A binder for this site on AP-4-A phosphorylase, from the Microgenomates group, has to cover a surface made largely of loops. Exposed backbone carbonyls and amides lie among prolines, aromatic rings and small nonpolar patches. The chemical problem is to bury the greasy parts without leaving polar groups stripped of water and short of a partner.

The target sequence is: MHNHAPHNYNCPLCLAIQGIESDATMMKQADIFYRDDLVMAAINSKFIGNNPGHIIVFPVTHYENLYDLPEKEGNRIMNIAKEITLALKEIRKCDGTMILQNNEPASGQHAFHYHLHIFPRFEGDELHANMSDSRVATPEERKPFSSAMKEYFNK

The starting design, a 68-residue minibinder, is: SEEQKKKAEKVVQDAWLIIQQGGDKEKVKEFLQNHLEETGVESLEELLERVKELVEEEAPFYLPFFNF

Backbone model:
């Protein structure tokens, strides 16, 4: 068995999907800039290194990791990730984009709901060297990033 | 009181939720401090210990976040 979520796991991404928000939920509804019948995308609540405003994409149905992810959701996630990377190129003028996804605690998975991270990358940003340097951003700090993405996806 | 015990339990569960989201130790402490009075627990350190006990029981791989 490769699943690690505790019994009766109160999944924070499911709470966001359900519209539940409190001072214990880090993801706020304002962070969400895309949703369809299969996937949701939001500005990540944590800023990593000197890389503010990166994105997570996740299925609206709860799947803990890649091993559990159905083909249909996986395909939609990658299609939306493509649109998000193109949006980042336009909005952030980044020199590249990086995608990662962690499975199981050994890889750094903290929330037991599949989520794909998408980072804008800049020459000299040294993100790999600073991956462990993170902080919870305030909703106000996240707002410019979510607003820009919402404008891009405004349809 | 029984109401305070229920509130303390919910606050501990909510702190665990913050940890599951990748919240750092400062975010967890801030949350616990903001709710300390309503729990009837005497100190932030006692609430932190209850959270640590819950994490140890439920998902011990998170324990390094507490600098143990």
């Amino acid at each position: 068995m490769h699943n690690h979520a505790p019994h009766n796991y109160n999944c924070p991404l499911c709470l966001a999907i359900q519209g539940i928000e409190s001072d214990a939920t880090m993801m706020k509804q304002a962070d969400i800039f895309y949703r369809d019948d299969l996937v949701m995308a939001a500005i990540n609540s944590k800023f990593i290194g000197n890389n503010p405003g990166h994105i997570i994409v996740f299925p609206v149905t709860h799947y803990e990791n890649l091993y559990d992810l159905p083909e249909k959701e996986g395909n939609r996630i990658m299609n939306i990730a493509k649109e998000i990377t193109l949006a980042l190129k336009e909005i952030r003028k980044c020199d590249g984009t990086m995608i990662l996804q962690n499975n199981e605690p050994a890889s750094g998975q903290h929330a037991f709901h599949y989520h794909l991270h998408i980072f804008p990358r800049f020459e000299g940003d040294e993100l790999h060297a600073n991956m462990s340097d993170s902080r919870v951003a305030t909703p106000e700090e996240r707002k410019p990033f979510s607003s820009a993405m919402k404008e891009y996806f405004n349809k | 009181s029984e109401e305070q015990k229920k509130k303390a339990e919910k606050v501990v569960q909510d702190a665990w939720l913050i940890i599951q989201q990748g919240g750092d130790k400062e975010k967890v402490k801030e949350f616990l401090q903001n709710h300390l009075e309503e729990t009837g627990v005497e100190s932030l350190e006692e609430l932190l210990e209850r959270v640590k006990e819950l994490v140890e029981e439920e998902a011990p791989f998170y324990l390094p976040f507490f600098n143990f």

The binder's first helix lies against target Pro12, Leu15 and the loop from Asp23 to Met26, which its second helix also meets. Its fourth helix reaches target Pro105, His110 and Phe112. All structures and outcomes here are model predictions, and experiments might show something different. Each trial edits the binder and is compared with the incumbent, the best design so far.

## Trial 1: Position 27

Lys27→Phe, in helix 2, improves the modelled interface. The lysine only grazes target Asp23 and Val136, whereas the phenylalanine packs against target Met26 and Val136. A ring probably suits these nonpolar neighbors better than a flexible, charged chain. This design becomes the incumbent.

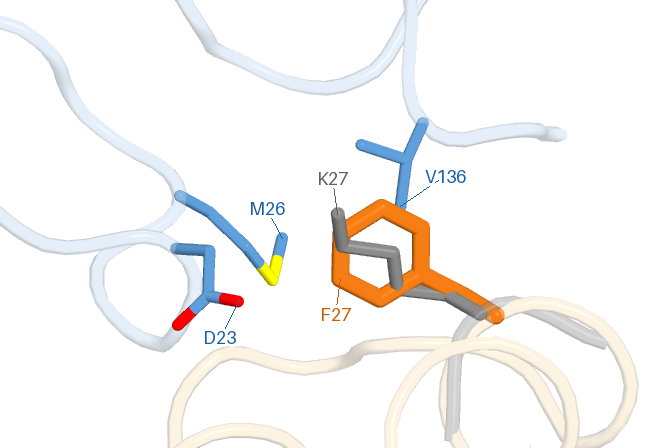
Lys27→Phe near target Asp23, Met26 and Val136, with the old side chain in gray, the new one in orange and target residues in blue. Each close-up shows one of several predicted models, with close polar atoms joined by dashes; the discussion ignores those that don't recur across predictions.

## Trial 2: Position 20

Gln20→Met leaves the ranking about the same. Both side chains rest on target Tyr9 from helix 1, suggesting that this contact does not need the amide. The incumbent keeps Gln20.

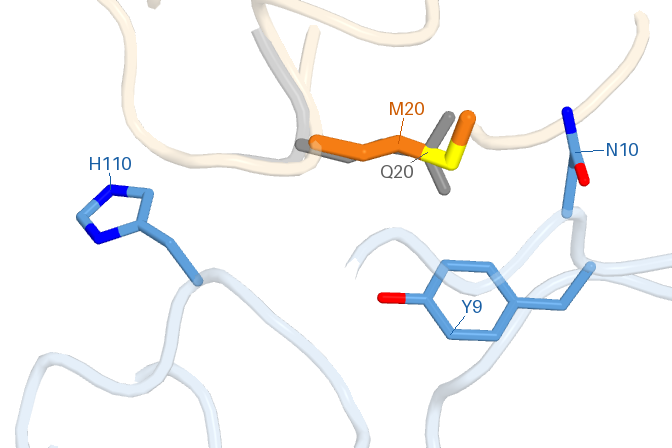
Gln20→Met beside target Tyr9, Asn10 and His110.

## Trial 3: Positions 17 and 20

Leu17→Arg/Gln20→His ranks far lower, and the model cannot place the binder reliably. In the incumbent, Leu17 sits against target Pro12, Leu15 and Ala24, and Gln20 against target Tyr9. Burying arginine's charge in that nonpolar patch is a plausible cost, although the histidine may contribute.

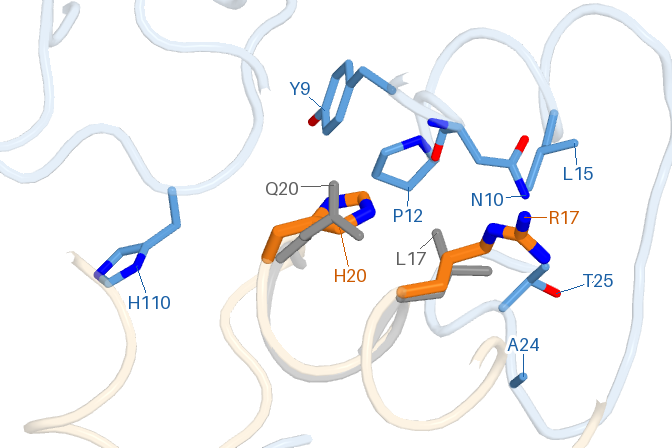
Leu17→Arg/Gln20→His laid onto the earlier pose, near target Tyr9, Pro12, Leu15 and Ala24.

## Trial 4: Positions 24 and 27

With Asp24→Ile/Phe27→Leu, the modelled interface deteriorates sharply. No dependable pose emerges. The edits remove both the ring that covers target Met26 and Val136 and a loop aspartate that only brushes target Arg135 and Val136, so neither can be blamed alone.

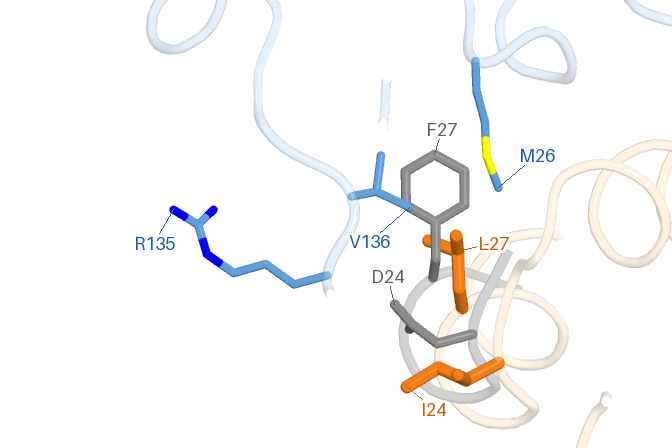
Asp24→Ile/Phe27→Leu with target Met26, Arg135 and Val136.

## Trial 5: Positions 24 and 58

Asp24→Ser/Glu58→Arg is strongly disfavored by the calculation. The binder adopts a different pose, in which Ser24 has no stable contact. Glu58, in helix 3, had skimmed target Pro6 and His7, while Arg58 skims target Lys93. Both edits make the binder less negative, but such faint contacts do not explain the move.

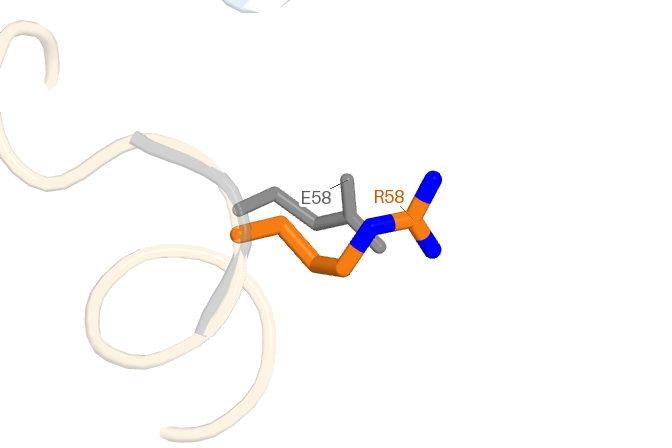
Glu58→Arg, with the old binder laid onto the new pose and no target residue close enough to draw.

## Trial 6: Positions 21 and 27

Predicted affinity decreases greatly with Gln21→Met/Phe27→Tyr, and the placement becomes uncertain. Gln21, in helix 1, packs against target Pro12, Thr25 and Met26 and hydrogen-bonds to the backbone of target Ala24 and Met26. Methionine cannot replace those bonds. The tyrosine also brings a hydroxyl toward a nonpolar patch, so either edit could be costly.

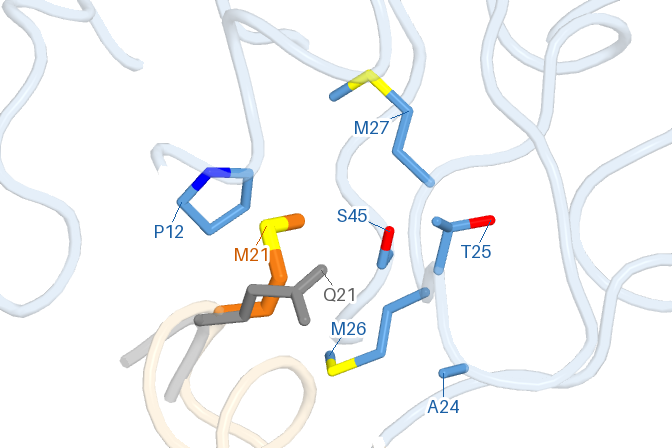
Gln21→Met with target Pro12, Ala24, Thr25 and Met26.

## Trial 7: Position 31

Phe31→Leu ranks much lower, with no trustworthy pose. The original ring, on helix 2, lies against target Asp23 and Ala24. Leucine is also hydrophobic, so the loss suggests that size or flatness matters, for covering this loop or for supporting the binder's own helices.

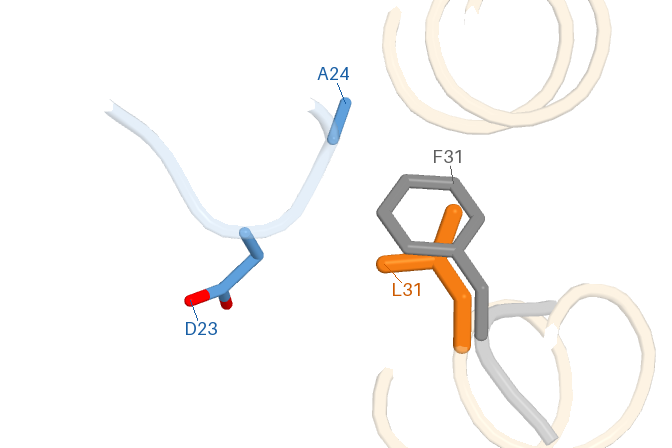
Phe31→Leu beside target Asp23 and Ala24.

## Trial 8: Positions 31 and 59

The Phe31→Tyr/Ala59→Pro variant is predicted to bind far more weakly. Tyr31 still covers target Asp23 and Ala24, but Pro59, in a loop, loses the alanine's contact with target Pro6. Binder Asp24 and Tyr62 gain packing on target Val136 and His110, respectively, while Leu17 leaves its whole nonpolar patch. That loss probably outweighs the gains, though either edit might cause it.

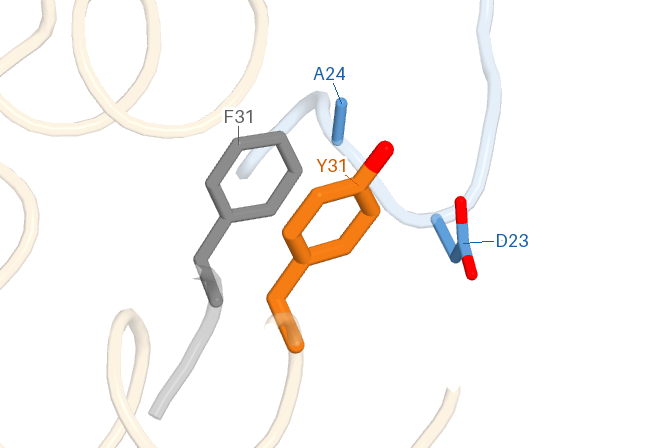
Phe31→Tyr beside target Asp23 and Ala24.

## Trial 9: Positions 16 and 65

Trp16→Tyr/Phe65→Tyr is predicted to bind far more tightly. Position 16, in helix 1, barely reaches target Pro6 with either ring. In helix 4, the incumbent's Phe65 has no persistent contact, whereas Tyr65 packs on target His110 and hydrogen-bonds to the backbone of target Pro105. Binder Phe61 also gains packing on target Pro6, and Tyr62 on target His110.

The new hydroxyl may anchor this helix by pairing with an exposed carbonyl, although the edits are not separated here. Both enter the incumbent.

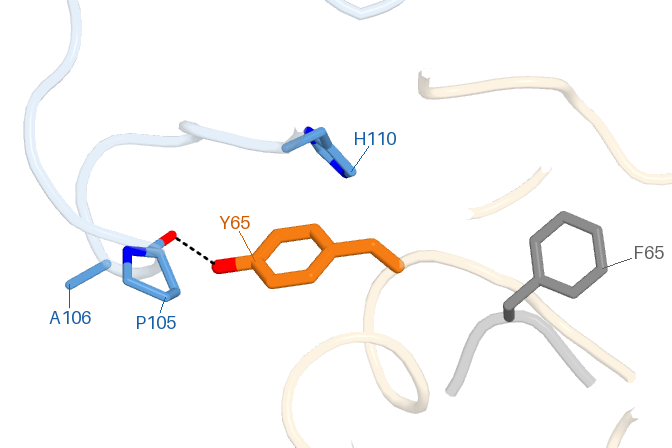
Phe65→Tyr near target Pro105, Ala106 and His110, with the old binder laid onto the new pose.

## Trial 10: Positions 18 and 61

The calculation strongly disfavors Ile18→Met/Phe61→Tyr. Met18, in helix 1, keeps the contact with target Ala24. Tyr61, in helix 4, stays on target Pro105 and Phe112 and trades target Pro6 for packing and a backbone hydrogen bond at target His4. Meanwhile, binder Phe31 leaves target Ala24, and binder His35 loses its hydrogen bond to target Asp23. A new bond in one place can come with losses in another.

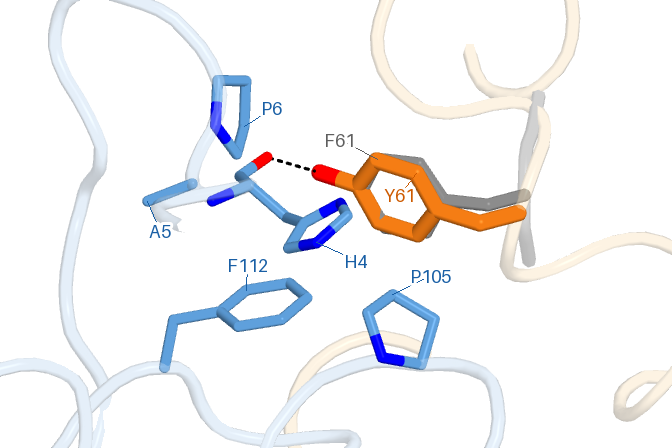
Phe61→Tyr among target His4, Pro6, Pro105 and Phe112.

## Trial 11: Position 18

Ile18→Trp brings a large decrease in predicted affinity. The indole reaches beyond target Ala24 to Thr25 and Met26, but helix 2 suffers: Phe27 leaves target Met26, Phe31 leaves target Ala24, and His35 no longer bonds to target Asp23. The similar losses with methionine suggest that side chains longer than isoleucine push helix 2 off this loop.

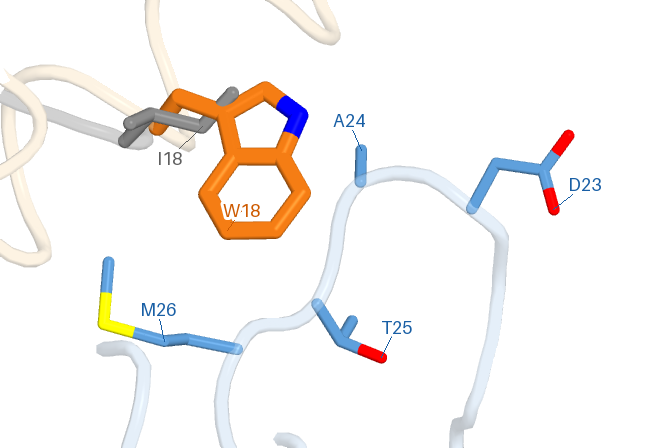
Ile18→Trp against target Asp23, Ala24, Thr25 and Met26.

## Trial 12: Positions 21 and 27

Gln21→Leu/Phe27→Trp ranks far below the incumbent, and its docking is uncertain. As in trial 6, position 21 loses the amide that bonds to the target backbone, while the ring beside target Met26 and Val136 grows. Unpaired backbone groups and crowding are both possible explanations.

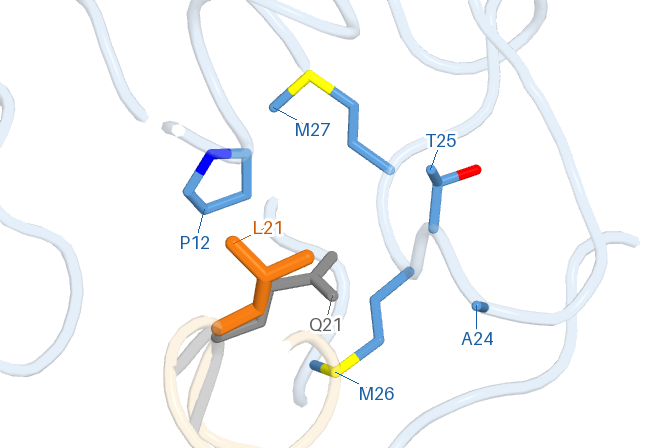
Gln21→Leu laid onto the earlier pose, near target Pro12, Ala24, Thr25 and Met26.

## Trial 13: Positions 31 and 65

The modelled interface deteriorates with Phe31→Tyr/Tyr65→Phe. Phe65 gives up the hold on target Pro105 and His110. Tyr31 keeps target Asp23 but loses Ala24, and binder His35 loses its bond to target Asp23, although binder Asp24 gains one to the backbone of target Val136. This fits a useful role for the Tyr65 hydroxyl without isolating it.

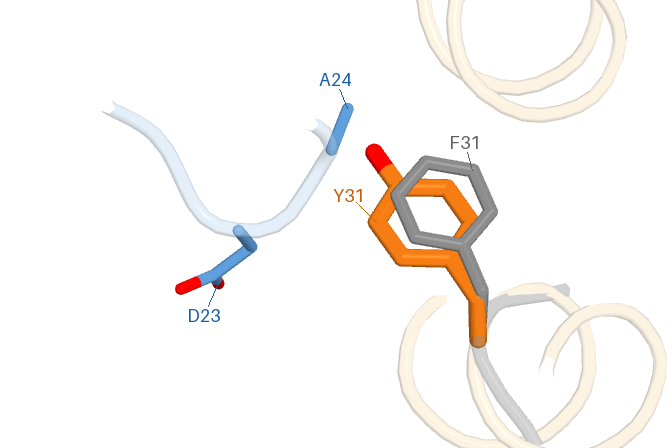
Phe31→Tyr next to target Asp23 and Ala24.

## Trial 14: Position 17

Leu17→Phe is predicted to bind much more weakly. The ring retains leucine's contacts with target Pro12, Leu15 and Ala24 and adds target Asn10. Nothing in these contacts explains the decline, and the incumbent keeps Leu17.

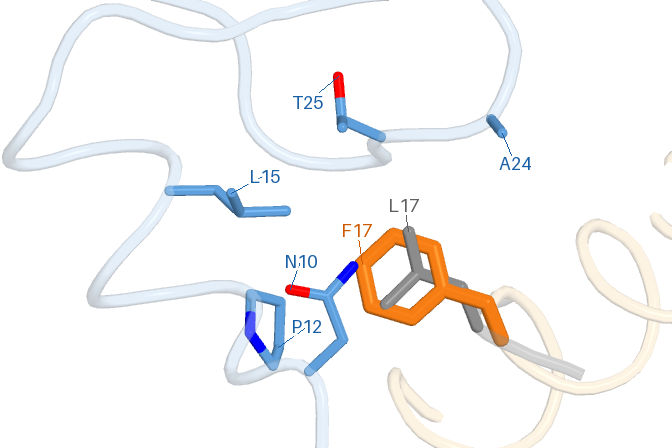
Leu17→Phe among target Asn10, Pro12, Leu15, Ala24 and Thr25.

## Trial 15: Position 61

Phe61→Tyr leaves predicted affinity essentially unchanged. The ring stays on target Pro105 and Phe112, exchanging contact with target Pro6 for a hydrogen bond to the backbone of target His4. The trade appears even, which points to Ile18→Met as the likelier liability in trial 10. Phe61 stays.

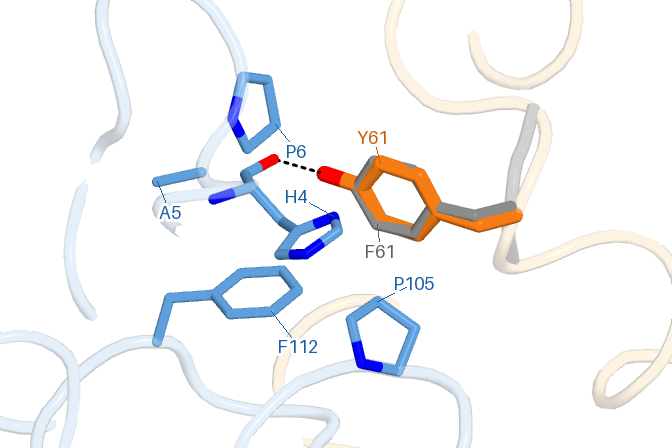
Phe61→Tyr with target His4, Pro6, Pro105 and Phe112.

## Trial 16: Position 27

Phe27→Asp ranks lower. The short carboxylate loses target Met26 and scarcely reaches target Val136, and new packing of binder Phe61 on target His4 does not compensate. Both charged residues tried here trail phenylalanine, consistent with a patch that prefers nonpolar cover.

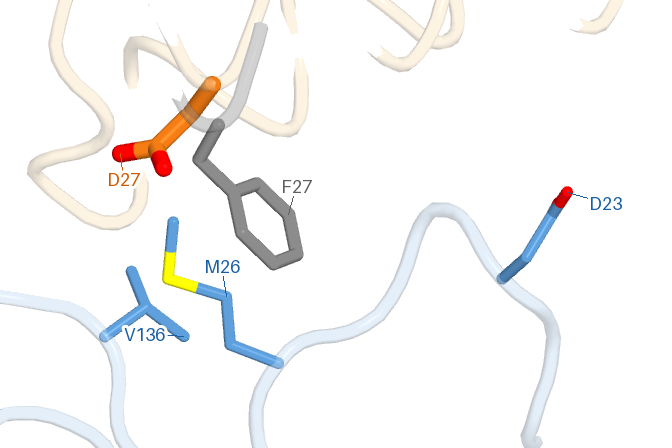
Phe27→Asp near target Asp23, Met26 and Val136.

## Trial 17: Position 24

With Asp24→Ser, predicted affinity decreases steeply and no convincing pose remains. The aspartate makes only glancing contact with target Ser134, Arg135 and Val136, which hardly accounts for the effect. Its charge may complement the arginine, or it may shape the binder's loop. This edit could also explain much of trial 5.

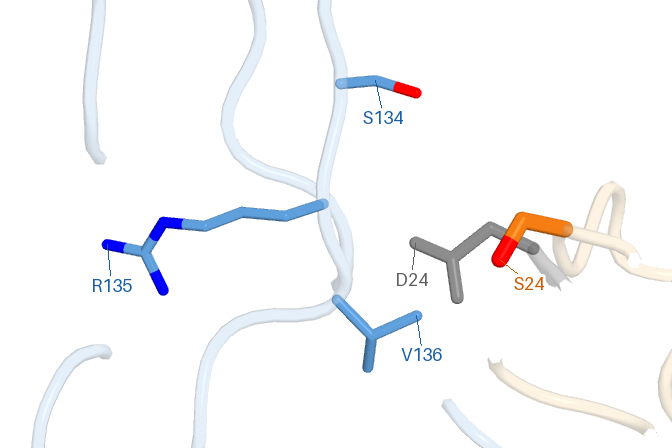
Asp24→Ser near target Ser134, Arg135 and Val136.

## Trial 18: Positions 14 and 19

Asp14→Glu/Ile19→Glu, both in helix 1, is heavily disfavored by the calculation. Position 14 still packs on target Ala24, and position 19 remains at the fringe of target His110. Binder Asp24 even gains a bond to the backbone of target Val136, and Phe61 packs on target His4. The contacts leave the result unexplained, though replacing isoleucine with a charge might disturb the binder's own packing.

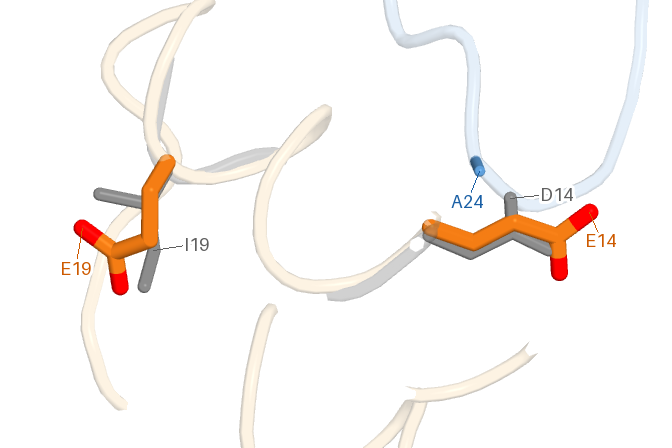
Asp14→Glu/Ile19→Glu with target Ala24.

## Trial 19: Positions 17 and 64

Leu17→Phe/Pro64→Asn ranks higher and becomes the incumbent. Phe17 adds target Asn10 and Thr25 to leucine's contacts, while neither residue at position 64 touches the target consistently. Binder Asp24 now packs on target Arg135 and bonds to the backbone of target Val136, and Tyr65 reaches target Gly108. Phe27 loses target Met26, and Phe61 loses target Pro6.

Since Leu17→Phe alone ranks far lower, Pro64→Asn makes the difference in this background. Removing proline's constraint from helix 4 may let the binder settle around the larger ring. Whether Asn64 helps without Phe17 is untested.

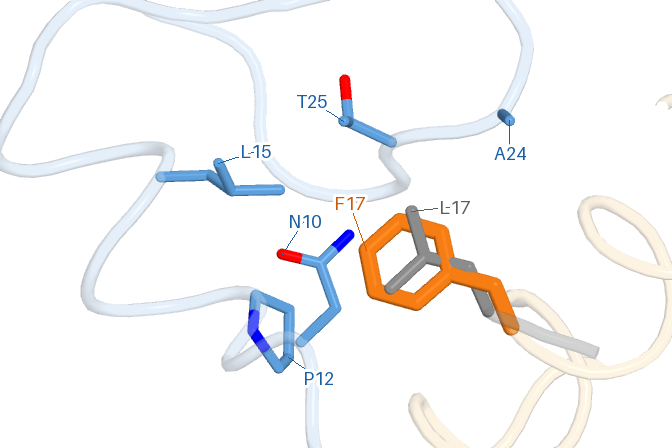
Leu17→Phe with target Asn10, Pro12, Leu15, Ala24 and Thr25.

## What the target asks of a binder

The best design overall carries Trp16→Tyr/Leu17→Phe/Lys27→Phe/Pro64→Asn/Phe65→Tyr. It ranks far above the start and has a confidently predicted interface.

Its sequence is: SEEQKKKAEKVVQDAYFIIQQGGDKEFVKEFLQNHLEETGVESLEELLERVKELVEEEAPFYLNYFNF

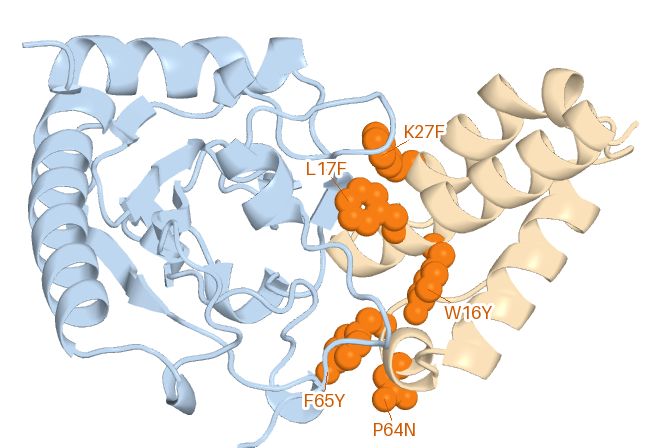
The final complex, with the target in pale blue, the binder in pale orange and side chains that differ from the start as orange spheres.

The predictions favor nonpolar cover around the target's Asp23 to Met26 loop and its neighbors. On the binder, that means compact isoleucine at 18, phenylalanine at 27 against target Val136, and phenylalanine at 31 over target Asp23 and Ala24. Position 17 covers target Pro12 and Leu15, with leucine or, when Asn64 accompanies it, phenylalanine. Position 61 accepts either phenylalanine or tyrosine against target Pro105 and Phe112, and position 20 either glutamine or methionine against target Tyr9.

The favored polar groups mostly meet target backbone: binder Gln21 at Ala24 and Met26, Asp24 at Val136, Tyr62 at His110, and Tyr65 at Pro105. Binder His35 also pairs with target Asp23. The case for Asp24 rests on a single edit, while those for Gln21 and Tyr65 come from paired edits, and Tyr62 and His35 are never varied.

The calculations argue against charge at 27 and probably 17, extra bulk at 18, leucine at 31, and loss of the aspartate at 24. They favor additions that preserve the hold on the target loop, and a larger contact area alone does not ensure a better predicted interface.